# Interface swaps in a minibinder against a Psychrobacter IclR family regulator

The target was an IclR family transcriptional regulator from Psychrobacter.

Target sequence: MGSSAVRLSATAWSRHDMIAAAEPLLRQFASENEVSVNVATEVEGEMRYHACCRSPARLSVNLQVGSAVPVARTAIGRAFYATSTQARQAVIIKNLQEQLSTEDYDHAQTALASAAEHYEKYGYTISDGEFSNDILAVAVGVYDVATGQYTYSLNASVPSANWEADEYAAMIVPKLQALAERIGSGV

Starting binder sequence: MSEEELRAEARRLYEEAKALADRLVATGKYPRLGSIVRSYGQMNPPNMAQFNRSLRALLEYFRRKVAAQ

In silico complex, binder last:
């Protein structure tokens, strides 16, 4: 039973602990604000969901842990890109160029550049019907104070028919930013 | 900027946002803005600098809407 087993457990524990510790906070946030809340990272050109808390409102897309969504058309993917280092951004762009048609790549590159500028100015990203026509979402990055890096992206989504995009952002963004700060510092 | 200065800025930004929201709500076109602005006043944000960015974004949005009236 040596130190190897302990090191493996500690490594798995630290990564699992942040997501597990966040889940009750996500559930409370989703319930209190009547939004769906998700946490994701980028894996090989797609966003992969690690935690999902749904609102009671029905959406056309049934997203769950393990679901994959596009980087460039989703708020959560745009936030991940916007909070990535330049080196990571270049990898994301290279992956998209390899995976998408020329036309889709041109649109993706433009959307990501625009989202990064918006994030620099306002601290969030938005996607209004661009991933699925019935979904309006905003997203932010989660800065992990312990490691000094952005590690996850966090979104909040609603049916797009229920909200004008700027009004929804006004309602939810400061709350979502506070939640991200708590997740990144509070575990 | 000190925490005290950030909180003073937040109070100024909030009062202006509330005044603009009241004008917009009075038009009858924006029924949600009153409750939205009140929620900013009820928050205890962990990062005041980021919260003030959100207040400035809110003001920019409200000013555009007022100008369009």
């Amino acid at each position: 039973m040596g130190s190897s087993a302990v090191r493996l457990s500690a490594t798995a524990w630290s990564r699992h602990d942040m997501i597990a510790a966040a889940e009750p906070l996500l559930r409370q946030f989703a319930s209190e604000n009547e939004v769906s809340v998700n946490v994701a990272t980028e894996v090989e050109g797609e966003m992969r969901y690690h935690a999902c808390c749904r609102s009671p409102a029905r959406l056309s897309v049934n997203l769950q842990v393990g679901s994959a969504v596009p980087v460039a058309r989703t708020a959560i993917g745009r936030a991940f890109y916007a909070t990535s280092t330049q080196a990571r951004q270049a990898v994301i762009i290279k992956n998209l160029q390899e995976q998408l048609s020329t036309e889709d790549y041109d649109h993706a590159q433009t959307a990501l550049a625009s989202a990064a500028e918006h994030y620099e100015k306002y601290g969030y990203t938005i996607s209004d019907g661009e991933f699925s026509n019935d979904i309006l979402a905003v997203a932010v990055g989660v800065y992990d104070v312990a490691t000094g890096q952005y590690t996850y992206s966090l979104n909040a989504s609603v049916p797009s028919a229920n909200w004008e995009a700027d009004e929804y952002a006004a309602m939810i963004v400061p709350k979502l930013q506070a939640l991200a700060e708590r997740i990144g510092s509070g575990v | 900027m000190s925490e005290e200065e950030l909180r003073a800025e937040a109070r100024r930004l909030y009062e202006e946002a509330k005044a603009l929201a009241d004008r917009l709500v009075a038009t009858g076109k924006y029924p949600r803005l009153g409750s939205i602005v009140r929620s900013y006043g009820q928050m205890n944000p962990p990062n005041m600098a980021q919260f003030n960015r959100s207040l400035r974004a809110l003001l920019e949005y409200f000013r555009r809407k007022v100008a369009a009236q």

All structures and binding effects described here were predicted by computation, not measured in experiments.

## Trial 1: methionine in place of Phe51, isoleucine in place of Leu58

In the starting binder, the first parent, Phe51 and Leu58 of helix 3 rested against target Pro174 and Ala170, respectively. Following these swaps, the binder was predicted to bind far less tightly.

Both contacts persisted and Ile58 also reached Pro174, but binder Arg32 and Arg64 lost their salt bridges. Flexible methionine may have seated the binder less firmly than an aromatic ring.

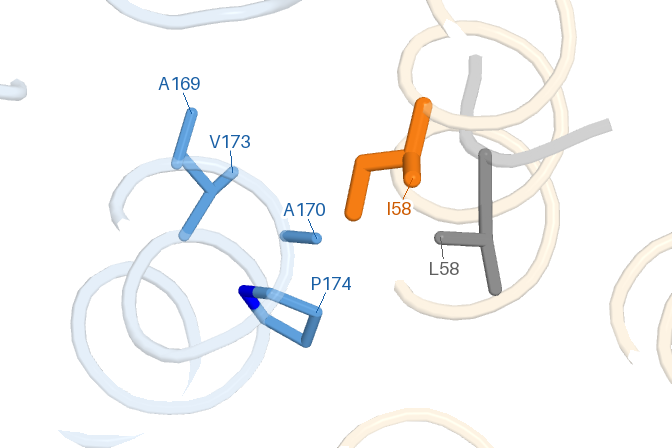
Isoleucine (orange) in place of Leu58 (gray), with target Ala169, Ala170, Val173 and Pro174 in blue. The close-ups each come from a single predicted structure, whose polar contacts are dashed; the text goes by what most predictions agree on, which may be fewer bonds.

## Trial 2: phenylalanine in place of Gln50, methionine in place of Phe51

Binder Gln50, in helix 3, hydrogen-bonded to target Gln177, while Phe51 touched target Pro174. The predicted call was sharply reduced binding.

Phe50 lay against Gln177, but Met51 made no lasting contact and binder Asn47 let go of target Glu181. Removing the ring from the proline was a plausible cause.

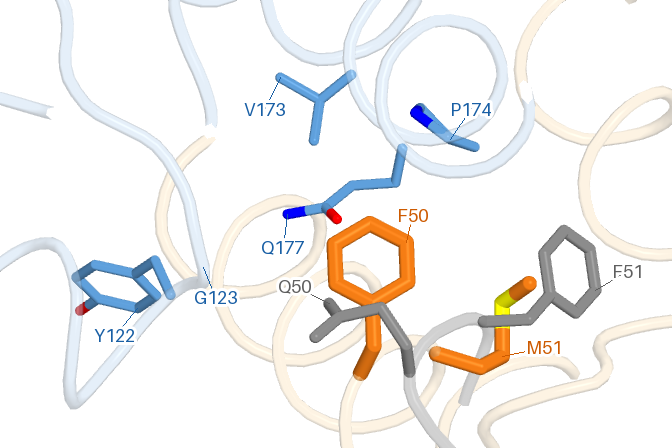
Phenylalanine in place of Gln50 and methionine in place of Phe51, near target Pro174 and Gln177.

## Trial 3: phenylalanine in place of Tyr40, aspartate in place of Glu60

Binder Tyr40, in helix 2, hydrogen-bonded to the target's Ala170 backbone and touched Pro174. Glu60, in helix 3, formed a salt bridge with target Lys121 and a hydrogen bond with Tyr122. The prediction marked the pair as strongly affinity-reducing.

No reliable binding pose emerged. Deleting the hydroxyl and shortening the acid probably disrupted polar bonds on both helices.

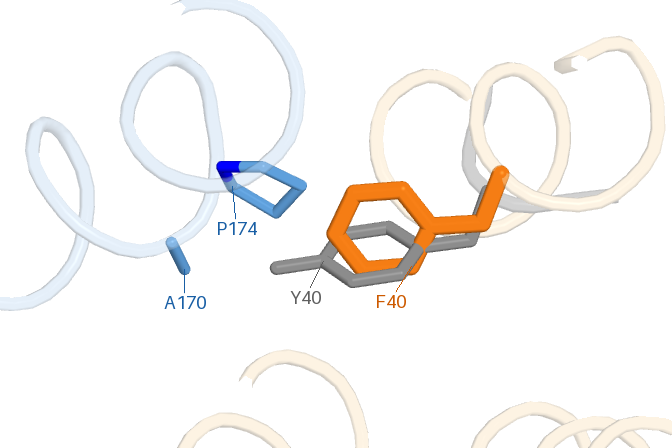
Phenylalanine in place of Tyr40, near target Ala170 and Pro174.

## Trial 4: isoleucine in place of Leu33, lysine in place of Glu60

Binder Leu33, in helix 2, leaned on target Glu167, and Glu60 engaged target Lys121 and Tyr122. Modeling suggested that, upon these swaps, the binder lost affinity.

Ile33 had no stable partner, Lys60 kept only its packing against Tyr122, and hydrogen bonds to target Gln177 disappeared. A positive charge beside Lys121 was likely unfavorable.

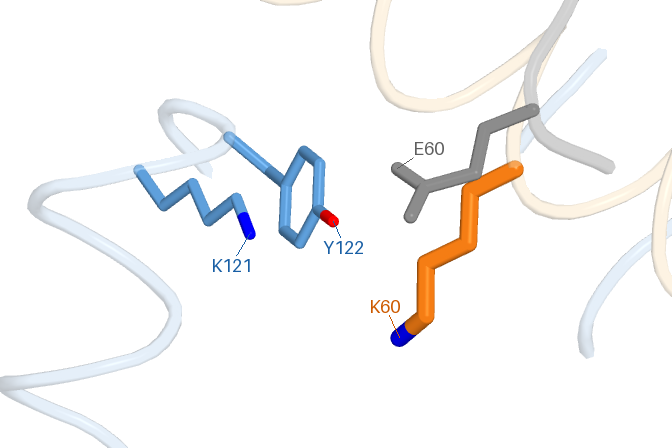
Lysine in place of Glu60, near target Lys121 and Tyr122.

## Trial 5: valine in place of Ile36, asparagine in place of Met43

Binder Ile36, in helix 2, covered target Ala170 and Met171, and Met43, in the following loop, met target Pro174 and Lys175. With both swaps included, the binder was expected to fall far short of the parent.

The model could not place it with confidence. A smaller side chain and a more polar one presumably covered this largely nonpolar patch poorly.

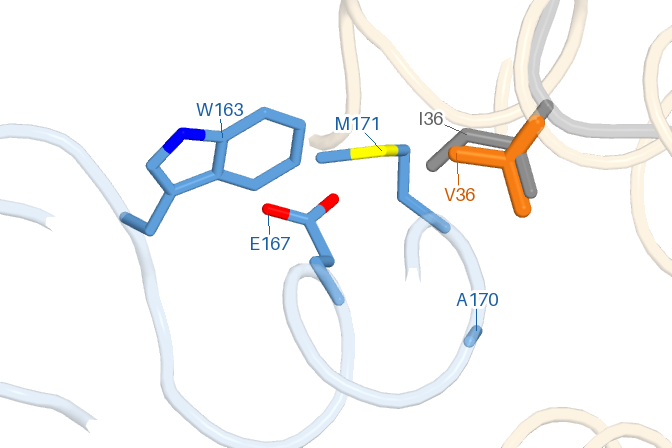
Valine in place of Ile36, near target Trp163, Ala170 and Met171.

## Trial 6: lysine in place of Arg32, tyrosine in place of Ile36

Binder Arg32, in helix 2, hydrogen-bonded to the target's Asn162 backbone, lay against Trp163 and formed a salt bridge with Glu167. Ile36 touched target Ala170 and Met171. The modeled complex suggested much looser binding than the parent's.

The pose was uncertain. Lysine kept the charge but lacked arginine's flat hydrogen-bonding group, and tyrosine may have been too bulky.

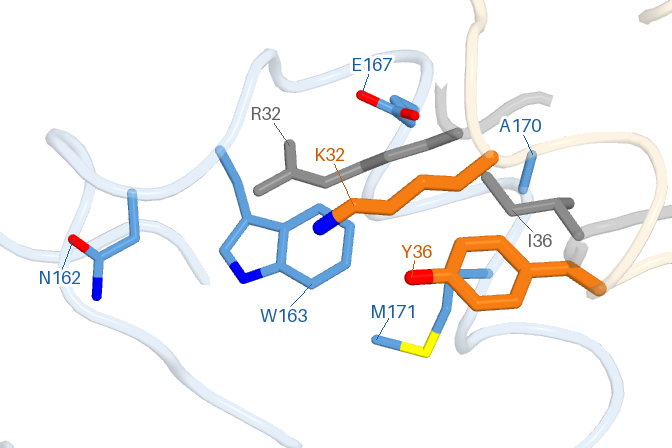
Lysine in place of Arg32 and tyrosine in place of Ile36, near target Trp163, Glu167 and Met171.

## Trial 7: tyrosine in place of Arg32, lysine in place of Asn47

Binder Arg32 paired with target Glu167, and loop residue Asn47 hydrogen-bonded to target Glu181. After these swaps, the binder was predicted to hold the target far less tightly.

No dependable complex resulted. Any attraction between lysine and Glu181 apparently failed to offset the loss of the original side chains.

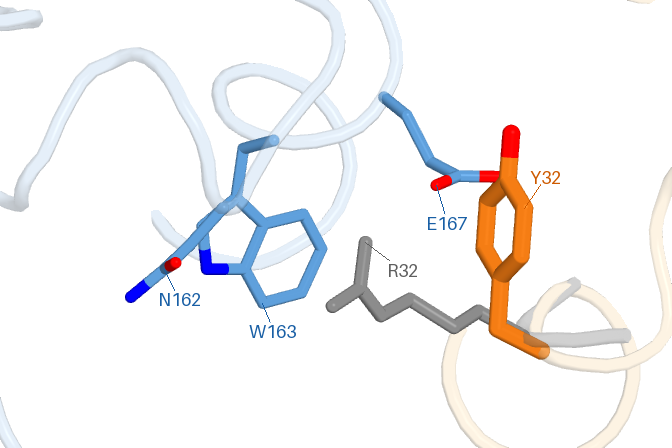
Tyrosine in place of Arg32, overlaid on the parent's pose near target Asn162, Trp163 and Glu167.

## Trial 8: phenylalanine in place of Gln50, tryptophan in place of Arg53

From binder helix 3, Gln50 hydrogen-bonded to target Gln177, and Arg53 to the target's Glu120 backbone. The computed verdict was greatly reduced binding.

The new rings met target Glu181 and Gly123, respectively, without those bonds, and binder Glu60 lost its hydrogen bond to target Tyr122. The polar losses may have outweighed the added packing.

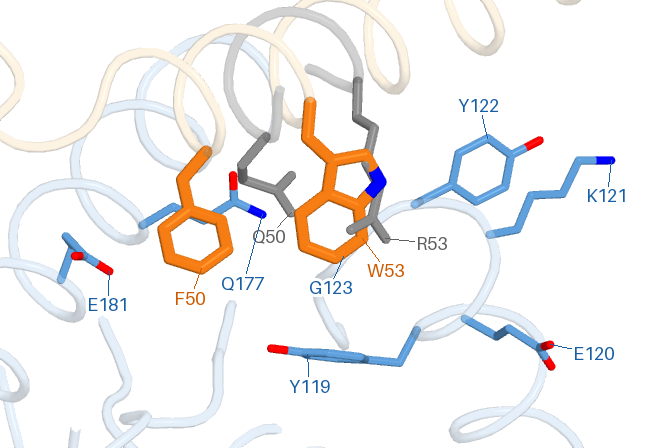
Phenylalanine in place of Gln50 and tryptophan in place of Arg53, near target Glu120, Gly123, Gln177 and Glu181.

## Trial 9: phenylalanine in place of both Tyr40 and Gln50

These binder residues hydrogen-bonded to the target's Ala170 backbone and Gln177, respectively. The swaps were computed to be strongly affinity-reducing.

The binder found no convincing position. As in trial 3, the missing Tyr40 hydroxyl was a suspect, though neither trial isolated it.

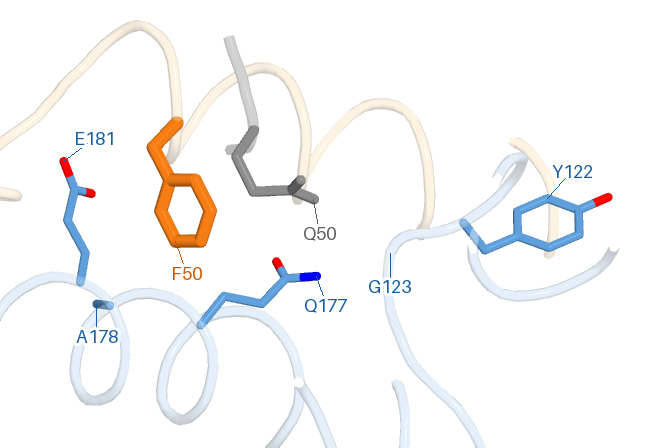
Phenylalanine in place of Gln50, near target Gln177, Ala178 and Glu181.

## Trial 10: methionine in place of Arg32, glutamine in place of Ala57

Binder Arg32 engaged target Asn162, Trp163 and Glu167, while Ala57, in helix 3, touched target Tyr122. Modeling indicated that the binder lost much of its affinity.

Its placement was too uncertain to assign contacts. Methionine's inability to form a salt bridge probably contributed.

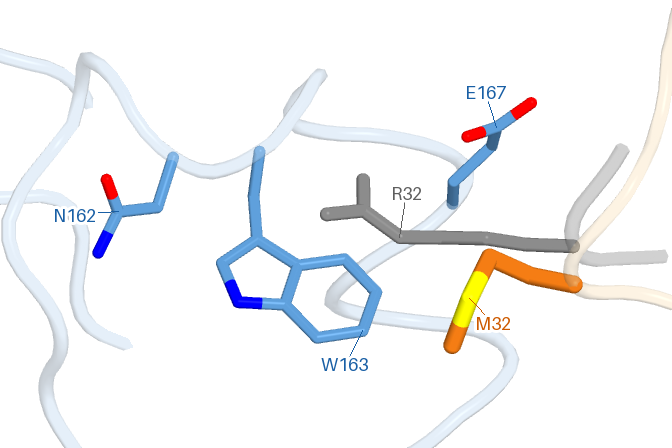
Methionine in place of Arg32, near target Asn162, Trp163 and Glu167.

## Trial 11: glutamine in place of Arg32, serine in place of Gln50

Binder Arg32 made polar bonds to target Asn162 and Glu167, and Gln50 to target Gln177. Carrying these swaps, the binder was expected to underperform the parent by a wide margin.

Gln32 still lay against target Trp163 and Glu167 but made neither bond, and Ser50 only grazed the target. Packing alone seemed insufficient at position 32, although serine may have shared the blame.

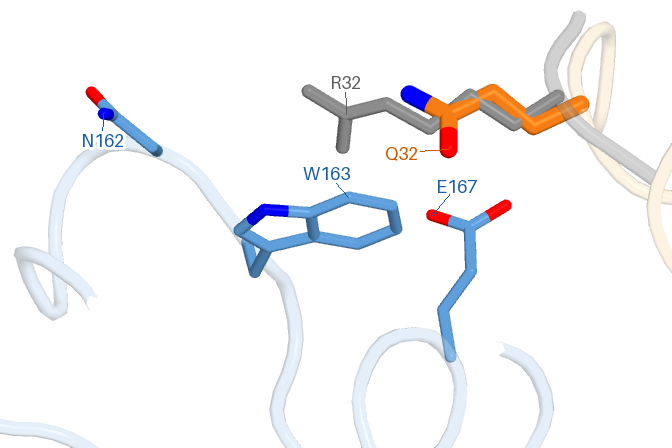
Glutamine in place of Arg32, near target Asn162, Trp163 and Glu167.

## Trial 12: tryptophan in place of both Arg32 and Ala57

Binder Arg32 paired with target Glu167, and Ala57 sat against target Tyr122. The model suggested that the swaps greatly loosened binding.

It produced no trustworthy pose. Lost charge at position 32 and crowding at position 57 were both plausible causes.

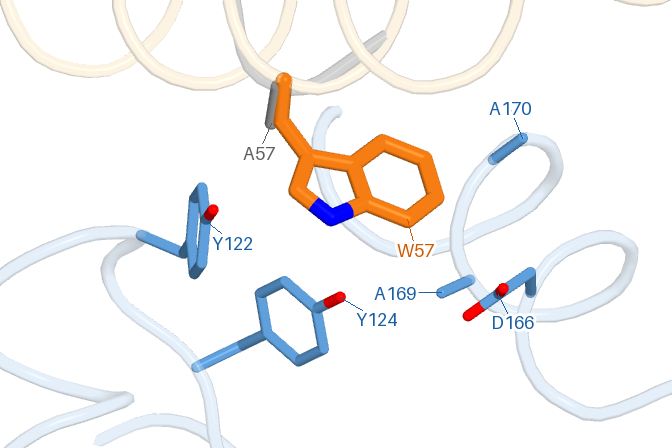
Tryptophan in place of Ala57, near target Tyr122, Tyr124 and Asp166.

## Trial 13: asparagine in place of Ala57, isoleucine in place of Leu58

These neighbors in binder helix 3 touched target Tyr122 and Ala170, respectively. Following the swaps, the binder was predicted to bind more tightly, and it became the parent.

Both contacts remained, and Asn57 added a hydrogen bond to the Tyr122 backbone, although binder Gln50 lost its bond to target Gln177. A short amide able to reach the backbone may have explained the gain, but its effect was not separated from that of Ile58.

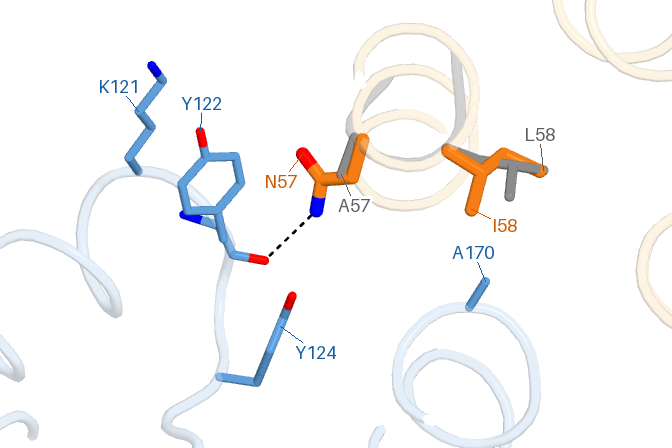
Asparagine in place of Ala57 and isoleucine in place of Leu58, near target Tyr122 and Ala170.

## Trial 14: glutamate in place of Lys18, methionine in place of Phe51

Binder Lys18, in helix 1, had no regular target contact, whereas Phe51 rested on target Pro174. The predicted call was much weaker binding than the new parent's.

Glu18 stayed off the interface and Met51 still met Pro174, but the binder shifted, gaining backbone hydrogen bonds to target Glu167 while its Pro46 left target Ala178 and Glu181. This again suggested that the Phe51 ring helped seat the binder.

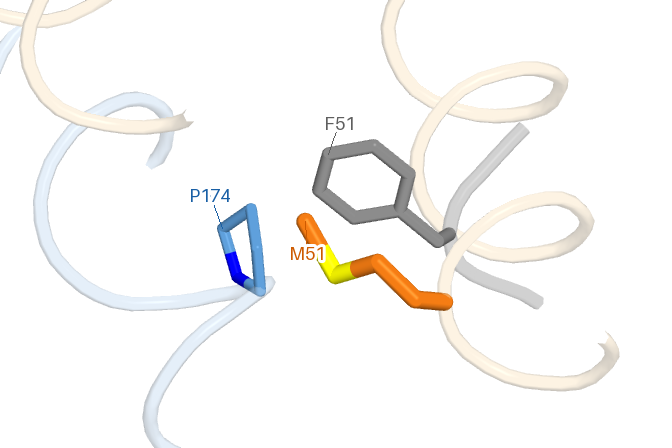
Methionine in place of Phe51, near target Pro174.

## Trial 15: glutamate in place of Arg38, phenylalanine in place of Gln50

Binder Arg38, in helix 2, made no persistent target contact, and Gln50 now only lay against target Gln177. The prediction classed the pair as affinity-enhancing, and both swaps were carried forward.

Phe50 spanned target Gln177 and Glu181. Binder Asn47 now bonded to Glu181 through its backbone, and Ser54 traded its Gln177 bond for contact with target Pro174. Phe50 had earlier accompanied losses, but here it had a different companion swap and displaced no hydrogen bond, which may have mattered. Glu38 stayed off the target, so contacts could not explain any contribution it made.

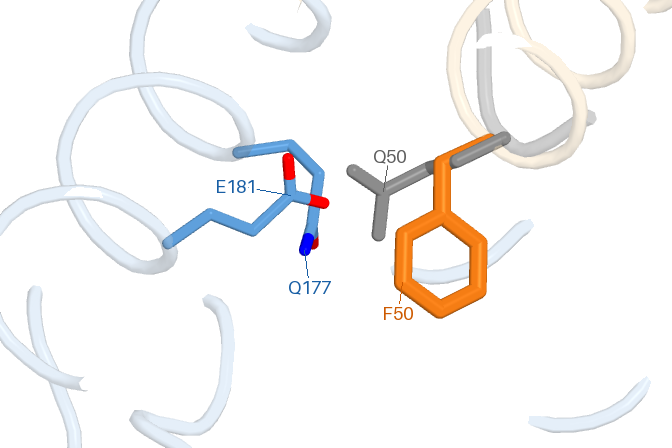
Phenylalanine in place of Gln50, near target Gln177 and Glu181.

## Trial 16: histidine in place of Arg32, arginine in place of Phe50

Binder Arg32 still bridged to target Glu167, and Phe50 covered target Gln177 and Glu181. Modeling suggested a large loss of affinity upon these swaps.

The complex was poorly defined. Histidine, shorter and mostly neutral, probably could not sustain the salt bridge, and the Phe50 ring was also gone.

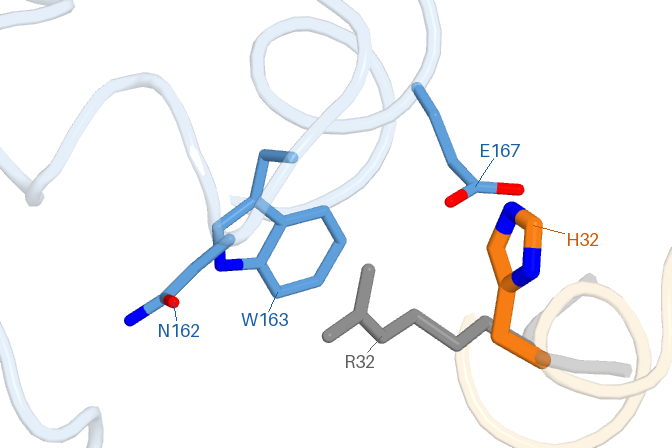
Histidine in place of Arg32, overlaid on the parent's pose near target Asn162, Trp163 and Glu167.

## Trial 17: serine in place of Tyr40, tryptophan in place of Ser54

Binder Tyr40 and Ser54 met target Pro174 from helices 2 and 3, and Tyr40 also bonded to the target's Ala170 backbone. With these swaps included, the binder was expected to trail the parent by far.

No credible arrangement was found. Serine was probably too short to replace tyrosine, and tryptophan may have crowded the target helix.

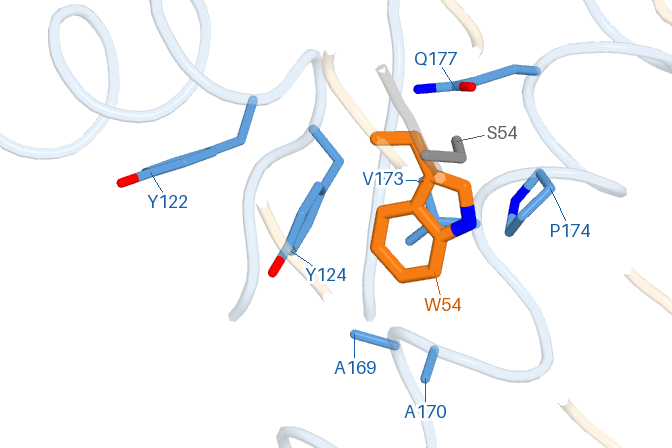
Tryptophan in place of Ser54, near target Val173, Pro174 and Gln177.

## The final design and what the predictions favor

The best design came from trial 15 and carried Glu38, Phe50, Asn57 and Ile58. It was predicted to bind far better than the starting binder, with a confidently modeled interface.

Final binder sequence: MSEEELRAEARRLYEEAKALADRLVATGKYPRLGSIVESYGQMNPPNMAFFNRSLRNILEYFRRKVAAQ

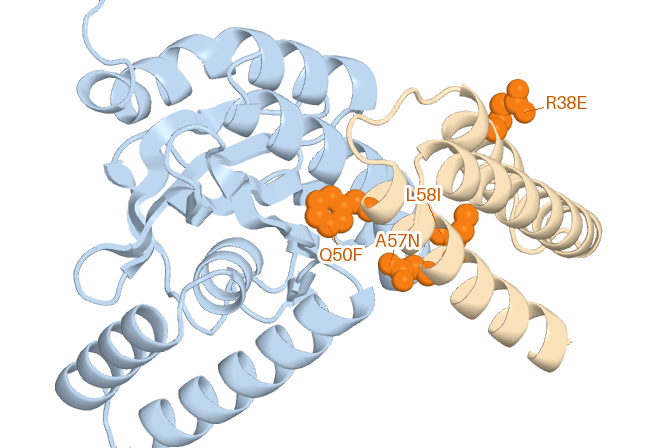
The final complex, with the target pale blue, the binder pale orange and the changed side chains as orange spheres.

Because swaps always came in pairs, preferences at single positions remained inferences. The predictions favored a largely nonpolar center over target Ala170, Met171 and Pro174, built from binder Ile36, Met43, Ile58, the Phe51 ring and Tyr40 with its hydrogen-bonding hydroxyl. Around it, they favored binder Arg32 and Arg64 facing target Glu167 and Asp166, with Tyr61 lying against both acids, and binder Asn57 and Glu60 hydrogen-bonding to target Tyr122. Phenylalanine at position 50 was favored only alongside Glu38, Asn57 and Ile58.

The predictions disfavored every design that replaced binder Arg32, Ile36, Tyr40, Phe51 or Glu60, as well as those that put tryptophan at position 53, 54 or 57.